The target is Activator of Hsp90 ATPase homologue 1/2-like C-terminal domain-containing protein.

Target sequence: MTETYVATATITIDAAPSHVWSVLTDRDAIKEFMFGTEVSTDWIVGGPIIWRGMWEGREYQDRGTILELEPGQRFVHTHFSGLSGQDDKPENYHTLTWTLDESEAGKTQLTLSQDNNATPEEAEHSKAMWESLVKSVKEIAERA

Starting minibinder sequence: DDDDDVDADGLTKKQLRKLRRKAKELLDEFFRRLKAGEDTDEVIDWLNAEMRKLPASAASSAYPYMFRNQ

Computed backbone of the complex, before any changes:
Amino acid sequence: MTETYVATATITIDAAPSHVWSVLTDRDAIKEFMFGTEVSTDWIVGGPIIWRGMWEGREYQDRGTILELEPGQRFVHTHFSGLSGQDDKPENYHTLTWTLDESEAGKTQLTLSQDNNATPEEAEHSKAMWESLVKSVKEIAERA
Amino acid sequence: DDDDDVDADGLTKKQLRKLRRKAKELLDEFFRRLKAGEDTDEVIDWLNAEMRKLPASAASSAYPYMFRNQ
């Protein structure tokens, strides 16, 4: 059986978990921290979440399912991109886990993990992208 | 011709293709700088600043790279 690796990024944000949560679930904020990517979902456990943007002049659409949604605490969803070249099969999906812990009053430790990276190198690639992303979330959440 | 048509941001198709290519180049450079051992926080700040200069329709070309291991 093939080993897989988890990519994890963490950051401390000077905002309460409820405010960080509002940023993570706000359509305009998501567009900013995901490089203009548009998200579509009804925010329902078991329901779809769709990401749309442009790649090489064509619209792409990535998809997943919301597995857990605990406001201010935890958000778990899957993700698949047809641009990966892989078949749309469960073994080719990633699960992304967002956790918010109040590290002290008014501060949040935000952790984003992505599973199912085929090699340690691919996990480091994903980690670098997620570190960029969570830093953008921090910047948005800390604006006056 | 449709290369001369402008989008809502006032950009032609040719201009938009160039900006999308720029977004890909920024990501290539991001990983090159990290692999070269440059300071992670500085490289992240640089990438995020450069990507904010692009219109959303061009910057979103970077999103698939977040899940690609190429």

All structures and binding effects described here come from computational prediction, and none was measured.

## Step 1: I44V/F67M/R68Q

In the starting binder, I44 on helix 2 lay against the target's E131, S132 and K135. F67 on helix 3 contacted target H79, L96, Q114 and W130, and the backbone of loop residue R68 hydrogen-bonded to target H125.

Predicted affinity fell sharply with I44V/F67M/R68Q, and the starting design remained the parent, the design on which the next substitutions were made. The variant could not be placed reliably on the target. Shrinking I44 and removing the F67 ring may both have cost packing, but their effects could not be separated.

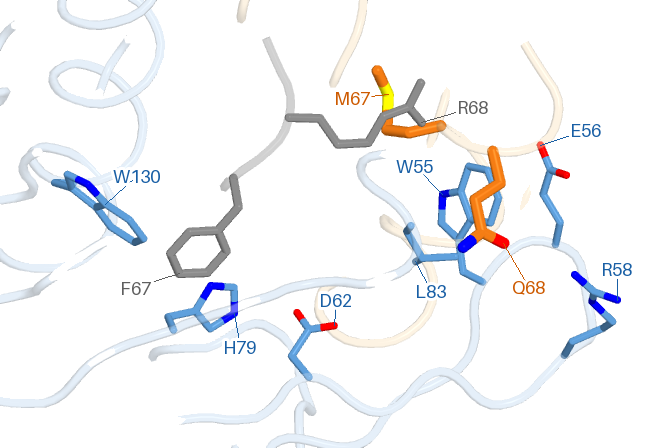
F67M and R68Q laid onto the parent's pose near target W55, H79, L83 and W130, with old side chains in gray, new ones in orange and target residues in blue. Throughout, dashed lines are the polar contacts of just the one model drawn; the discussion ignores those that don't recur across predictions.

## Step 2: R20L/R52N/M66E

R20 on the binder's helix 1 rested on target M54. R52 on helix 2 formed salt bridges with target E32 and E139, close to the like-charged R143, while M66 on helix 3 sat among target M129, W130 and L133.

Together these substitutions caused a large fall in predicted affinity. No dependable bound structure emerged. A carboxylate would probably be poorly solvated in the nonpolar surroundings of M66, and asparagine cannot form salt bridges, so more than one cause was plausible.

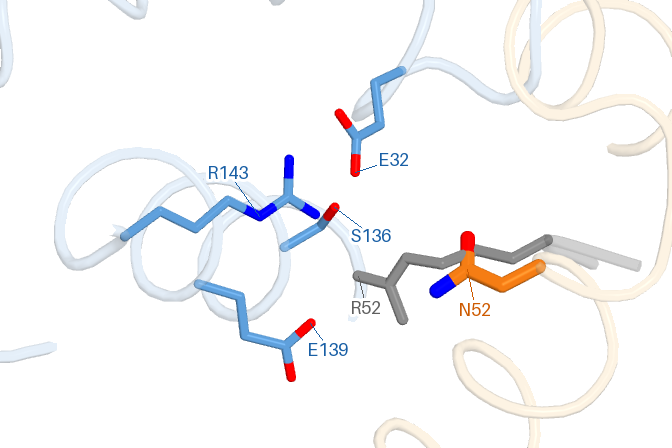
R52N laid onto the parent's pose, with target E32, S136, E139 and R143.

## Step 3: L27T/F30M/R52Q

Binder L27 and F30, both on helix 1, shared the target's M129, and F30 also reached A128. R52Q neutralized the partner of target E32 and E139.

Predicted affinity dropped steeply, leaving the parent unchanged. The binding mode was unresolved. Less hydrophobic cover for M129 or the missing positive charge could each have contributed.

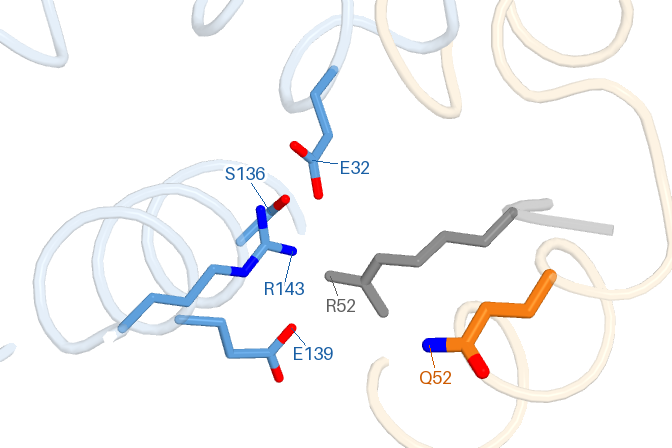
R52Q superimposed on the parent's pose beside target E32, S136, E139 and R143.

## Step 4: F67M

This step isolated F67M, replacing the binder ring that touched target H79, L96, Q114 and W130.

Predicted affinity fell, though less than in step 1. M67 retained only H79 from that group. Elsewhere, binder D41 gained a salt bridge to target K135, while the backbones of binder S60 and Y65 lost hydrogen bonds. A flexible methionine probably filled this site less well than a broad, rigid ring.

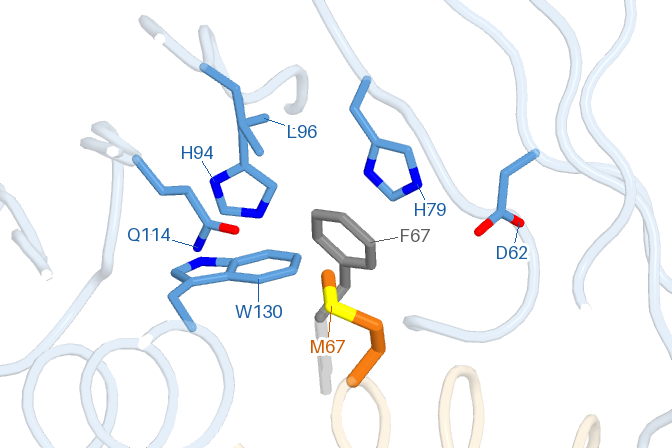
F67M among target H79, L96, Q114 and W130.

## Step 5: D45E

D45 on the binder's helix 2 formed a salt bridge with target K135 and lay near the negatively charged E139.

Lengthening it to glutamate lowered predicted affinity. E45 only grazed K135, and the salt bridge was gone. The extra methylene probably put the carboxylate in a less useful place: keeping a charge does not guarantee keeping its geometry.

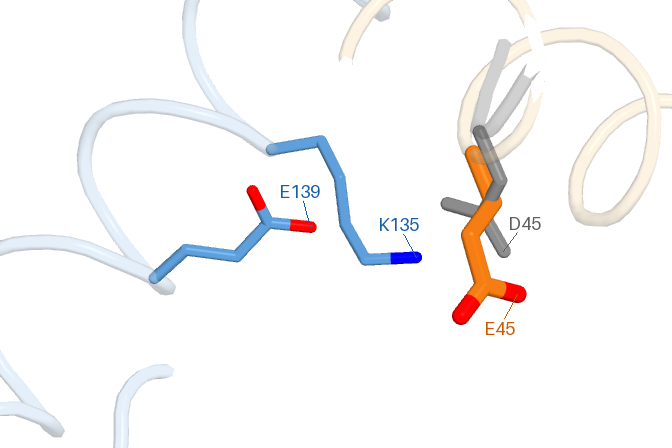
D45E with target K135 and E139.

## Step 6: D41S

One turn earlier on helix 2, binder D41 had only a marginal contact with target K135.

With serine there, predicted affinity stayed about level, and the parent was kept. S41 was just as peripheral to K135. In this parent, the charge at position 41 apparently contributed little.

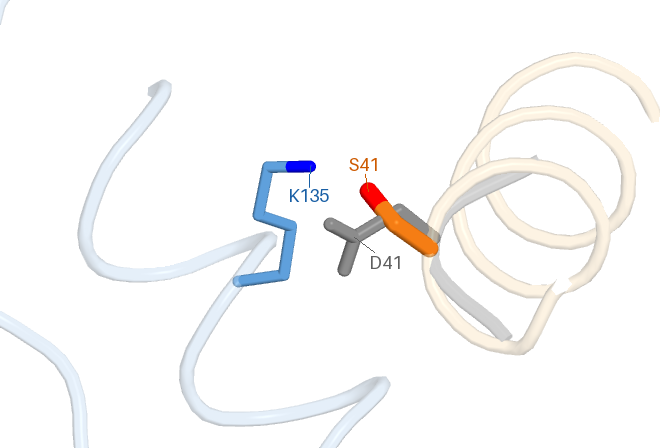
D41S beside target K135.

## Step 7: A59L

The methyl group of A59, on the binder's helix 3, lay against target F35.

A59L brought a fall in predicted affinity. Leucine still touched F35 but found no new partner, and binder R52 lost its salt bridge to target E32. The extra bulk may have disturbed the fit nearby.

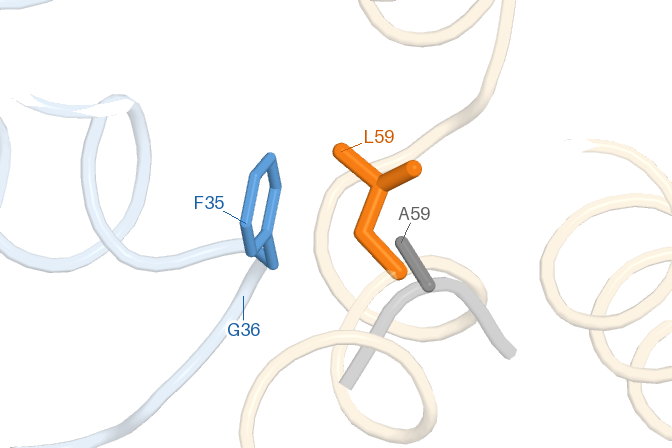
A59L next to target F35 and G36.

## Step 8: S60E/M66L/F67P

All three positions belonged to the binder's helix 3. S60 touched target G53 and hydrogen-bonded to the backbones of F35 and M54, while its own backbone bonded to target Y60. M66 contacted target M129, W130 and L133, and F67 occupied the site by H79 and W130.

The fall in predicted affinity was large, and the complex could not be modelled with confidence. Glutamate may have crowded the close backbone contacts of S60, and proline removed both an aromatic ring and a helical hydrogen-bond donor. The part played by M66L was unknown.

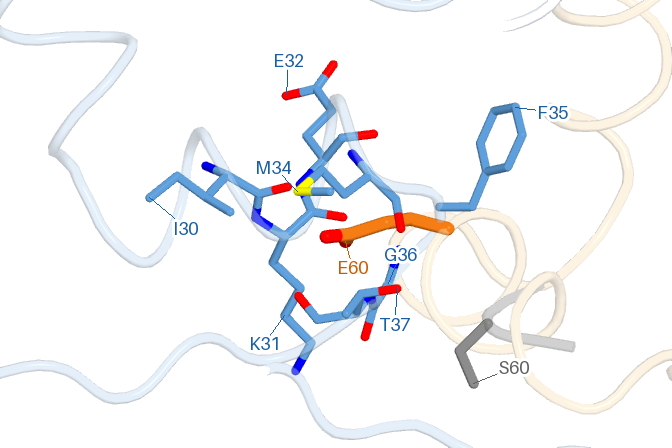
S60E laid onto the parent's pose near target M34, F35, G36 and T37.

## Step 9: M51K

M51 on helix 2 was another binder residue resting on target F35.

Predicted affinity declined with lysine, so the starting design was still the parent. K51 kept the F35 contact but gained no salt bridge, and the backbone bond from binder R68 to target H125 disappeared. Placing an unpaired charge by a nonpolar surface may have carried a desolvation cost.

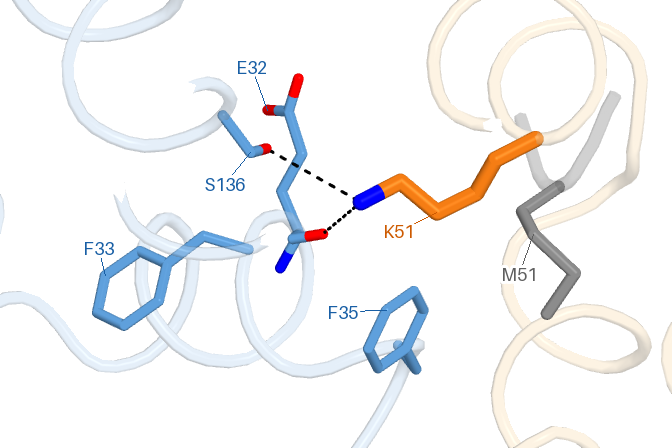
M51K with target E32, F33, F35 and S136.

## Step 10: R68V

In the loop after helix 3, binder R68 engaged the target through a backbone hydrogen bond to H125.

Predicted affinity rose, and the R68V variant became the parent. V68 settled against target L83 and S84, although binder S60 and S61 gave up some hydrogen bonding to the backbone of target M54. A compact hydrophobic side chain probably suited L83 better than a long, charged one.

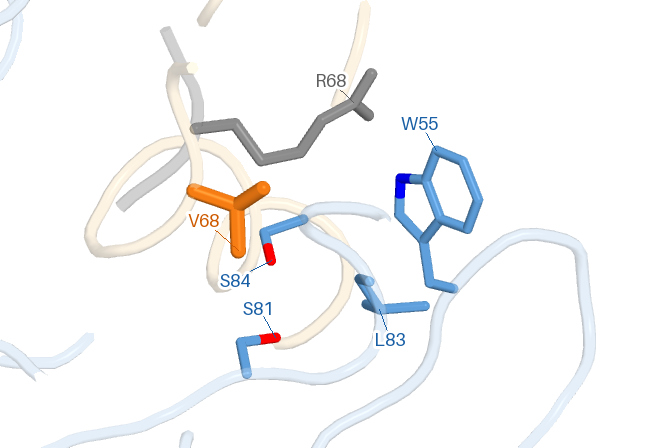
R68V near target W55, S81, L83 and S84.

## Step 11: Y63W

In the new parent, Y63 on helix 3 contacted target M34, T37, W51, Y60 and D62, and hydrogen-bonded to D62 and H79.

Tryptophan made predicted affinity fall and was not carried forward. W63 reached target W130 and kept a hydrogen bond to D62, but lost the one to H79, while binder M66 lost contact with target F35. The added aromatic surface apparently did not repay those losses.

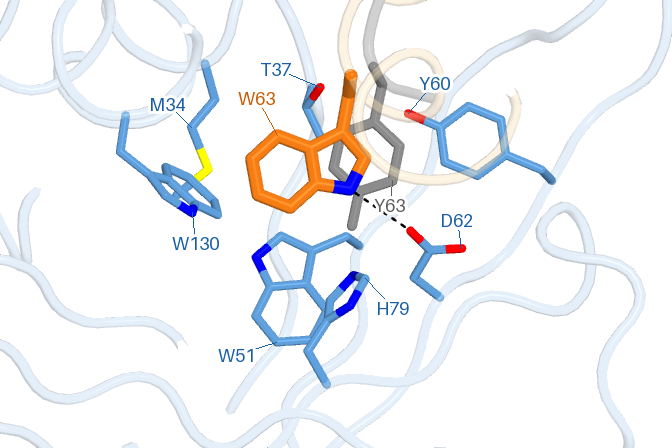
Y63W among target M34, W51, Y60, D62, H79 and W130.

## Step 12: L34P/T40V/F67L

Binder L34 on helix 1 and T40 on helix 2 lightly brushed target A128 and E131, respectively. F67 by now lay against target M34, H79, L96 and W130.

This combination sent predicted affinity far down. The binder shifted on the target: P34 and V40 made no consistent contact, L67 moved to target M129, and binder Y63 left target W51 and Y60. Either a proline in helix 1 or the loss of the F67 ring could have unsettled the pose.

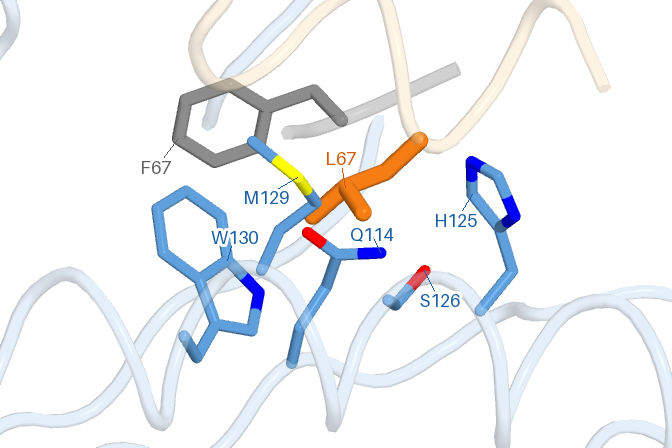
F67L with the parent laid onto the new pose, near target H125, S126, M129 and W130.

## Step 13: F31I/A56L/N69Q

F31 on the binder's helix 1 covered target H125 and M129, and A56 on helix 3 skimmed target K31, F35 and G36. Binder loop residue N69 touched target E122 and H125, hydrogen-bonding to the latter.

Predicted affinity again fell a long way. With no reliable bound structure, the cause stayed open: lost aromatic packing, crowding at position 56 and a displaced amide were all candidates.

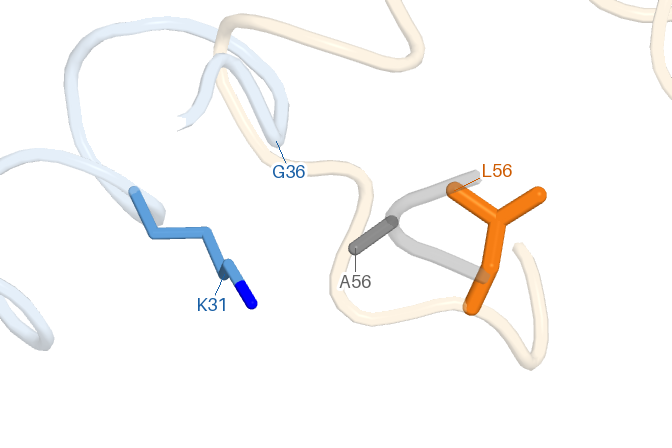
A56L laid onto the parent's pose beside target K31 and G36.

## Step 14: F67L

Here leucine alone replaced binder F67, which contacted target M34, H79, L96 and W130.

The single substitution was enough for a large fall in predicted affinity, and no trustworthy pose was found. F67L could therefore have accounted for much of step 12. Since methionine had also fared poorly, the site probably needed the size and flat shape of the ring as well as its hydrophobicity.

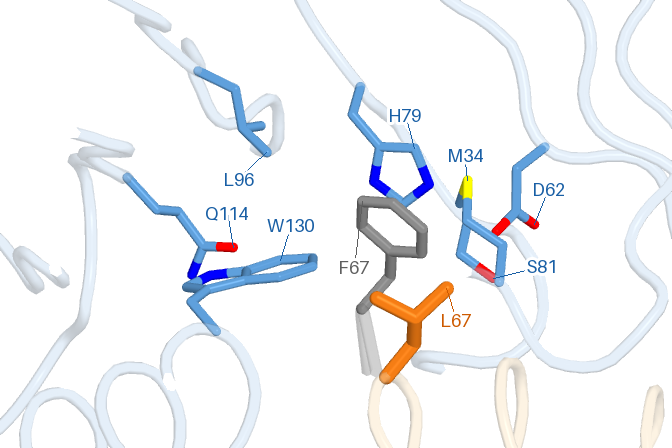
F67L with target M34, H79, L96 and W130.

## Step 15: R20E

R20E reversed the charge of the helix 1 residue that rested on target M54.

Predicted affinity rose, making R20E/R68V the parent. E20 lay against target W55 and hydrogen-bonded to the backbone of E56. Binder S60 regained its contacts with target G53 and the M54 backbone, while binder Y63 lost its hydrogen bond to target H79. A carboxylate can accept hydrogen bonds from backbone amides, which the arginine side chain cannot, and this probably suited the target loop.

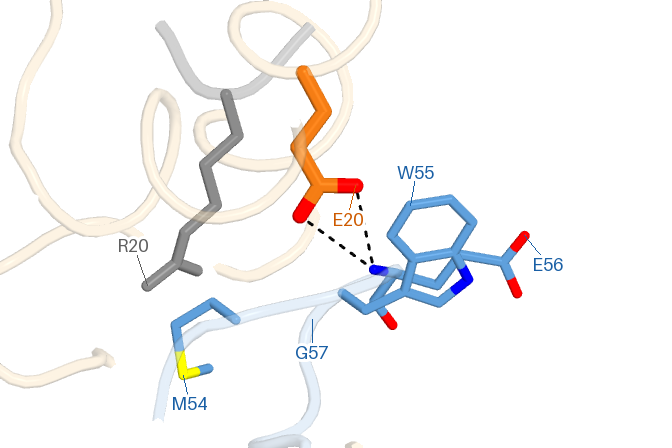
R20E beside target M54, W55, E56 and G57.

## Step 16: Y63W

Y63W was tried again on this parent, where the tyrosine touched target M34, T37, W51, Y60 and H79 without hydrogen-bonding to them.

This time predicted affinity was essentially unchanged, and the parent stood. As in step 11, W63 reached target W130 and bonded to D62. The exchange may have cost less because tyrosine no longer had hydrogen bonds to give up.

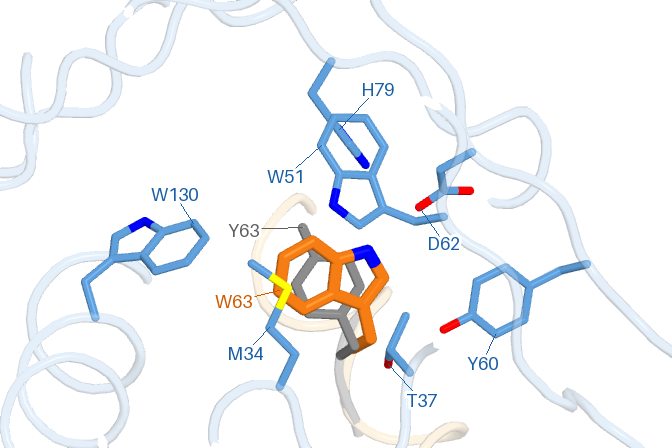
Y63W with target M34, T37, W51, Y60, D62 and W130.

## Step 17: L47Y

L47 on the binder's helix 2 was now only loosely in touch with target F35 and S132.

Tyrosine left predicted affinity about where it was and was not kept. Y47 merely grazed target M129 and S132, so the ring seemed to find little to rest on. The salt bridges from binder D41 and R52 to target K135 and E32, respectively, were lost with little net effect.

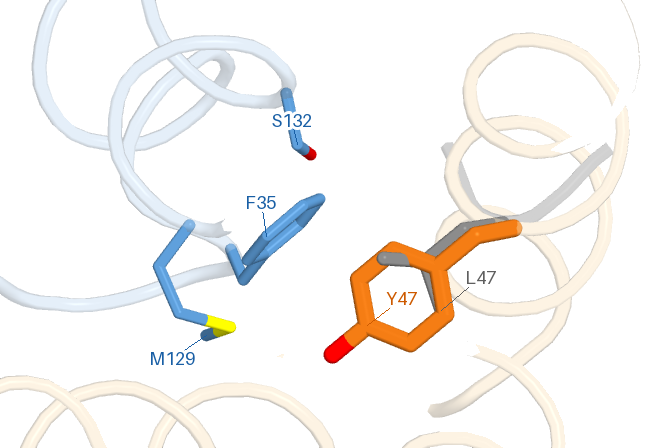
L47Y near target F35, M129 and S132.

## Step 18: L47Y/Y63W/M66L

Binder L47 bordered target F35 and S132, and Y63 lay among target M34, T37, W51, Y60 and H79. M66 contacted target M129, W130 and L133, with a backbone hydrogen bond to S126.

Predicted affinity rose, and all three substitutions were kept. Y47 now pressed against target F35 and S132. W63 took up a different position, hydrogen-bonding to the backbone of target M34 and contacting M34, F35, M129, W130 and L133. L66 touched target S126, M129 and W130.

The shorter leucine may have opened room near L133 for the tryptophan. Neither aromatic substitution had helped this parent alone, which suggests cooperation, but M66L was never tested singly and the credit could not be assigned.

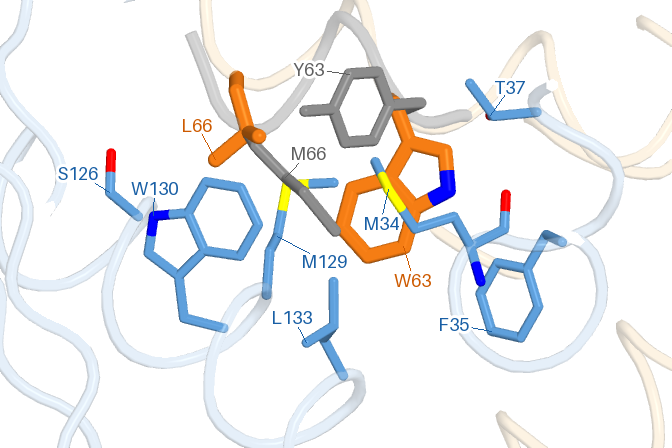
Y63W and M66L with target M34, F35, S126, M129, W130 and L133.

## The resulting design

The best design carried R20E/L47Y/Y63W/M66L/R68V. Its interface was modelled with confidence, and its predicted affinity was far above that of the start.

Final sequence: DDDDDVDADGLTKKQLRKLERKAKELLDEFFRRLKAGEDTDEVIDWYNAEMRKLPASAASSAWPYLFVNQ

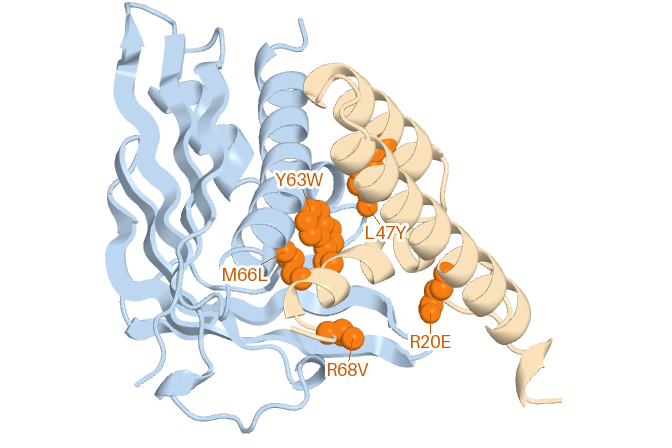
The whole final complex, with the target in pale blue, the binder in pale orange and the side chains that differ from the start as orange spheres.

## What the target wants

The predictions favored a hydrophobic core centered on the binder's helix 3. Phenylalanine at position 67, finally lying by target H79, S81, S84 and H94, did better than methionine or leucine. W63 and L66 covered target M129 and W130, and were favored as a set with Y47. Around target F35, nonpolar M51 and small A59 were preferred. Binder L27, F30 and F31 covered the target helix bearing A128 and M129, and S60 hydrogen-bonded to the target backbone, though none of these was tested alone.

At the edges, the predictions favored glutamate at binder position 20 for the backbone of target E56 and G57, valine at 68 for target W55 and L83, and aspartate at 45 for target K135. Binder R52 retained its salt bridge to target E139, and was only ever replaced in combinations that fared poorly.

The changes they argued against were removing the ring at position 67, enlarging A59, putting a positive charge at 51 and lengthening D45.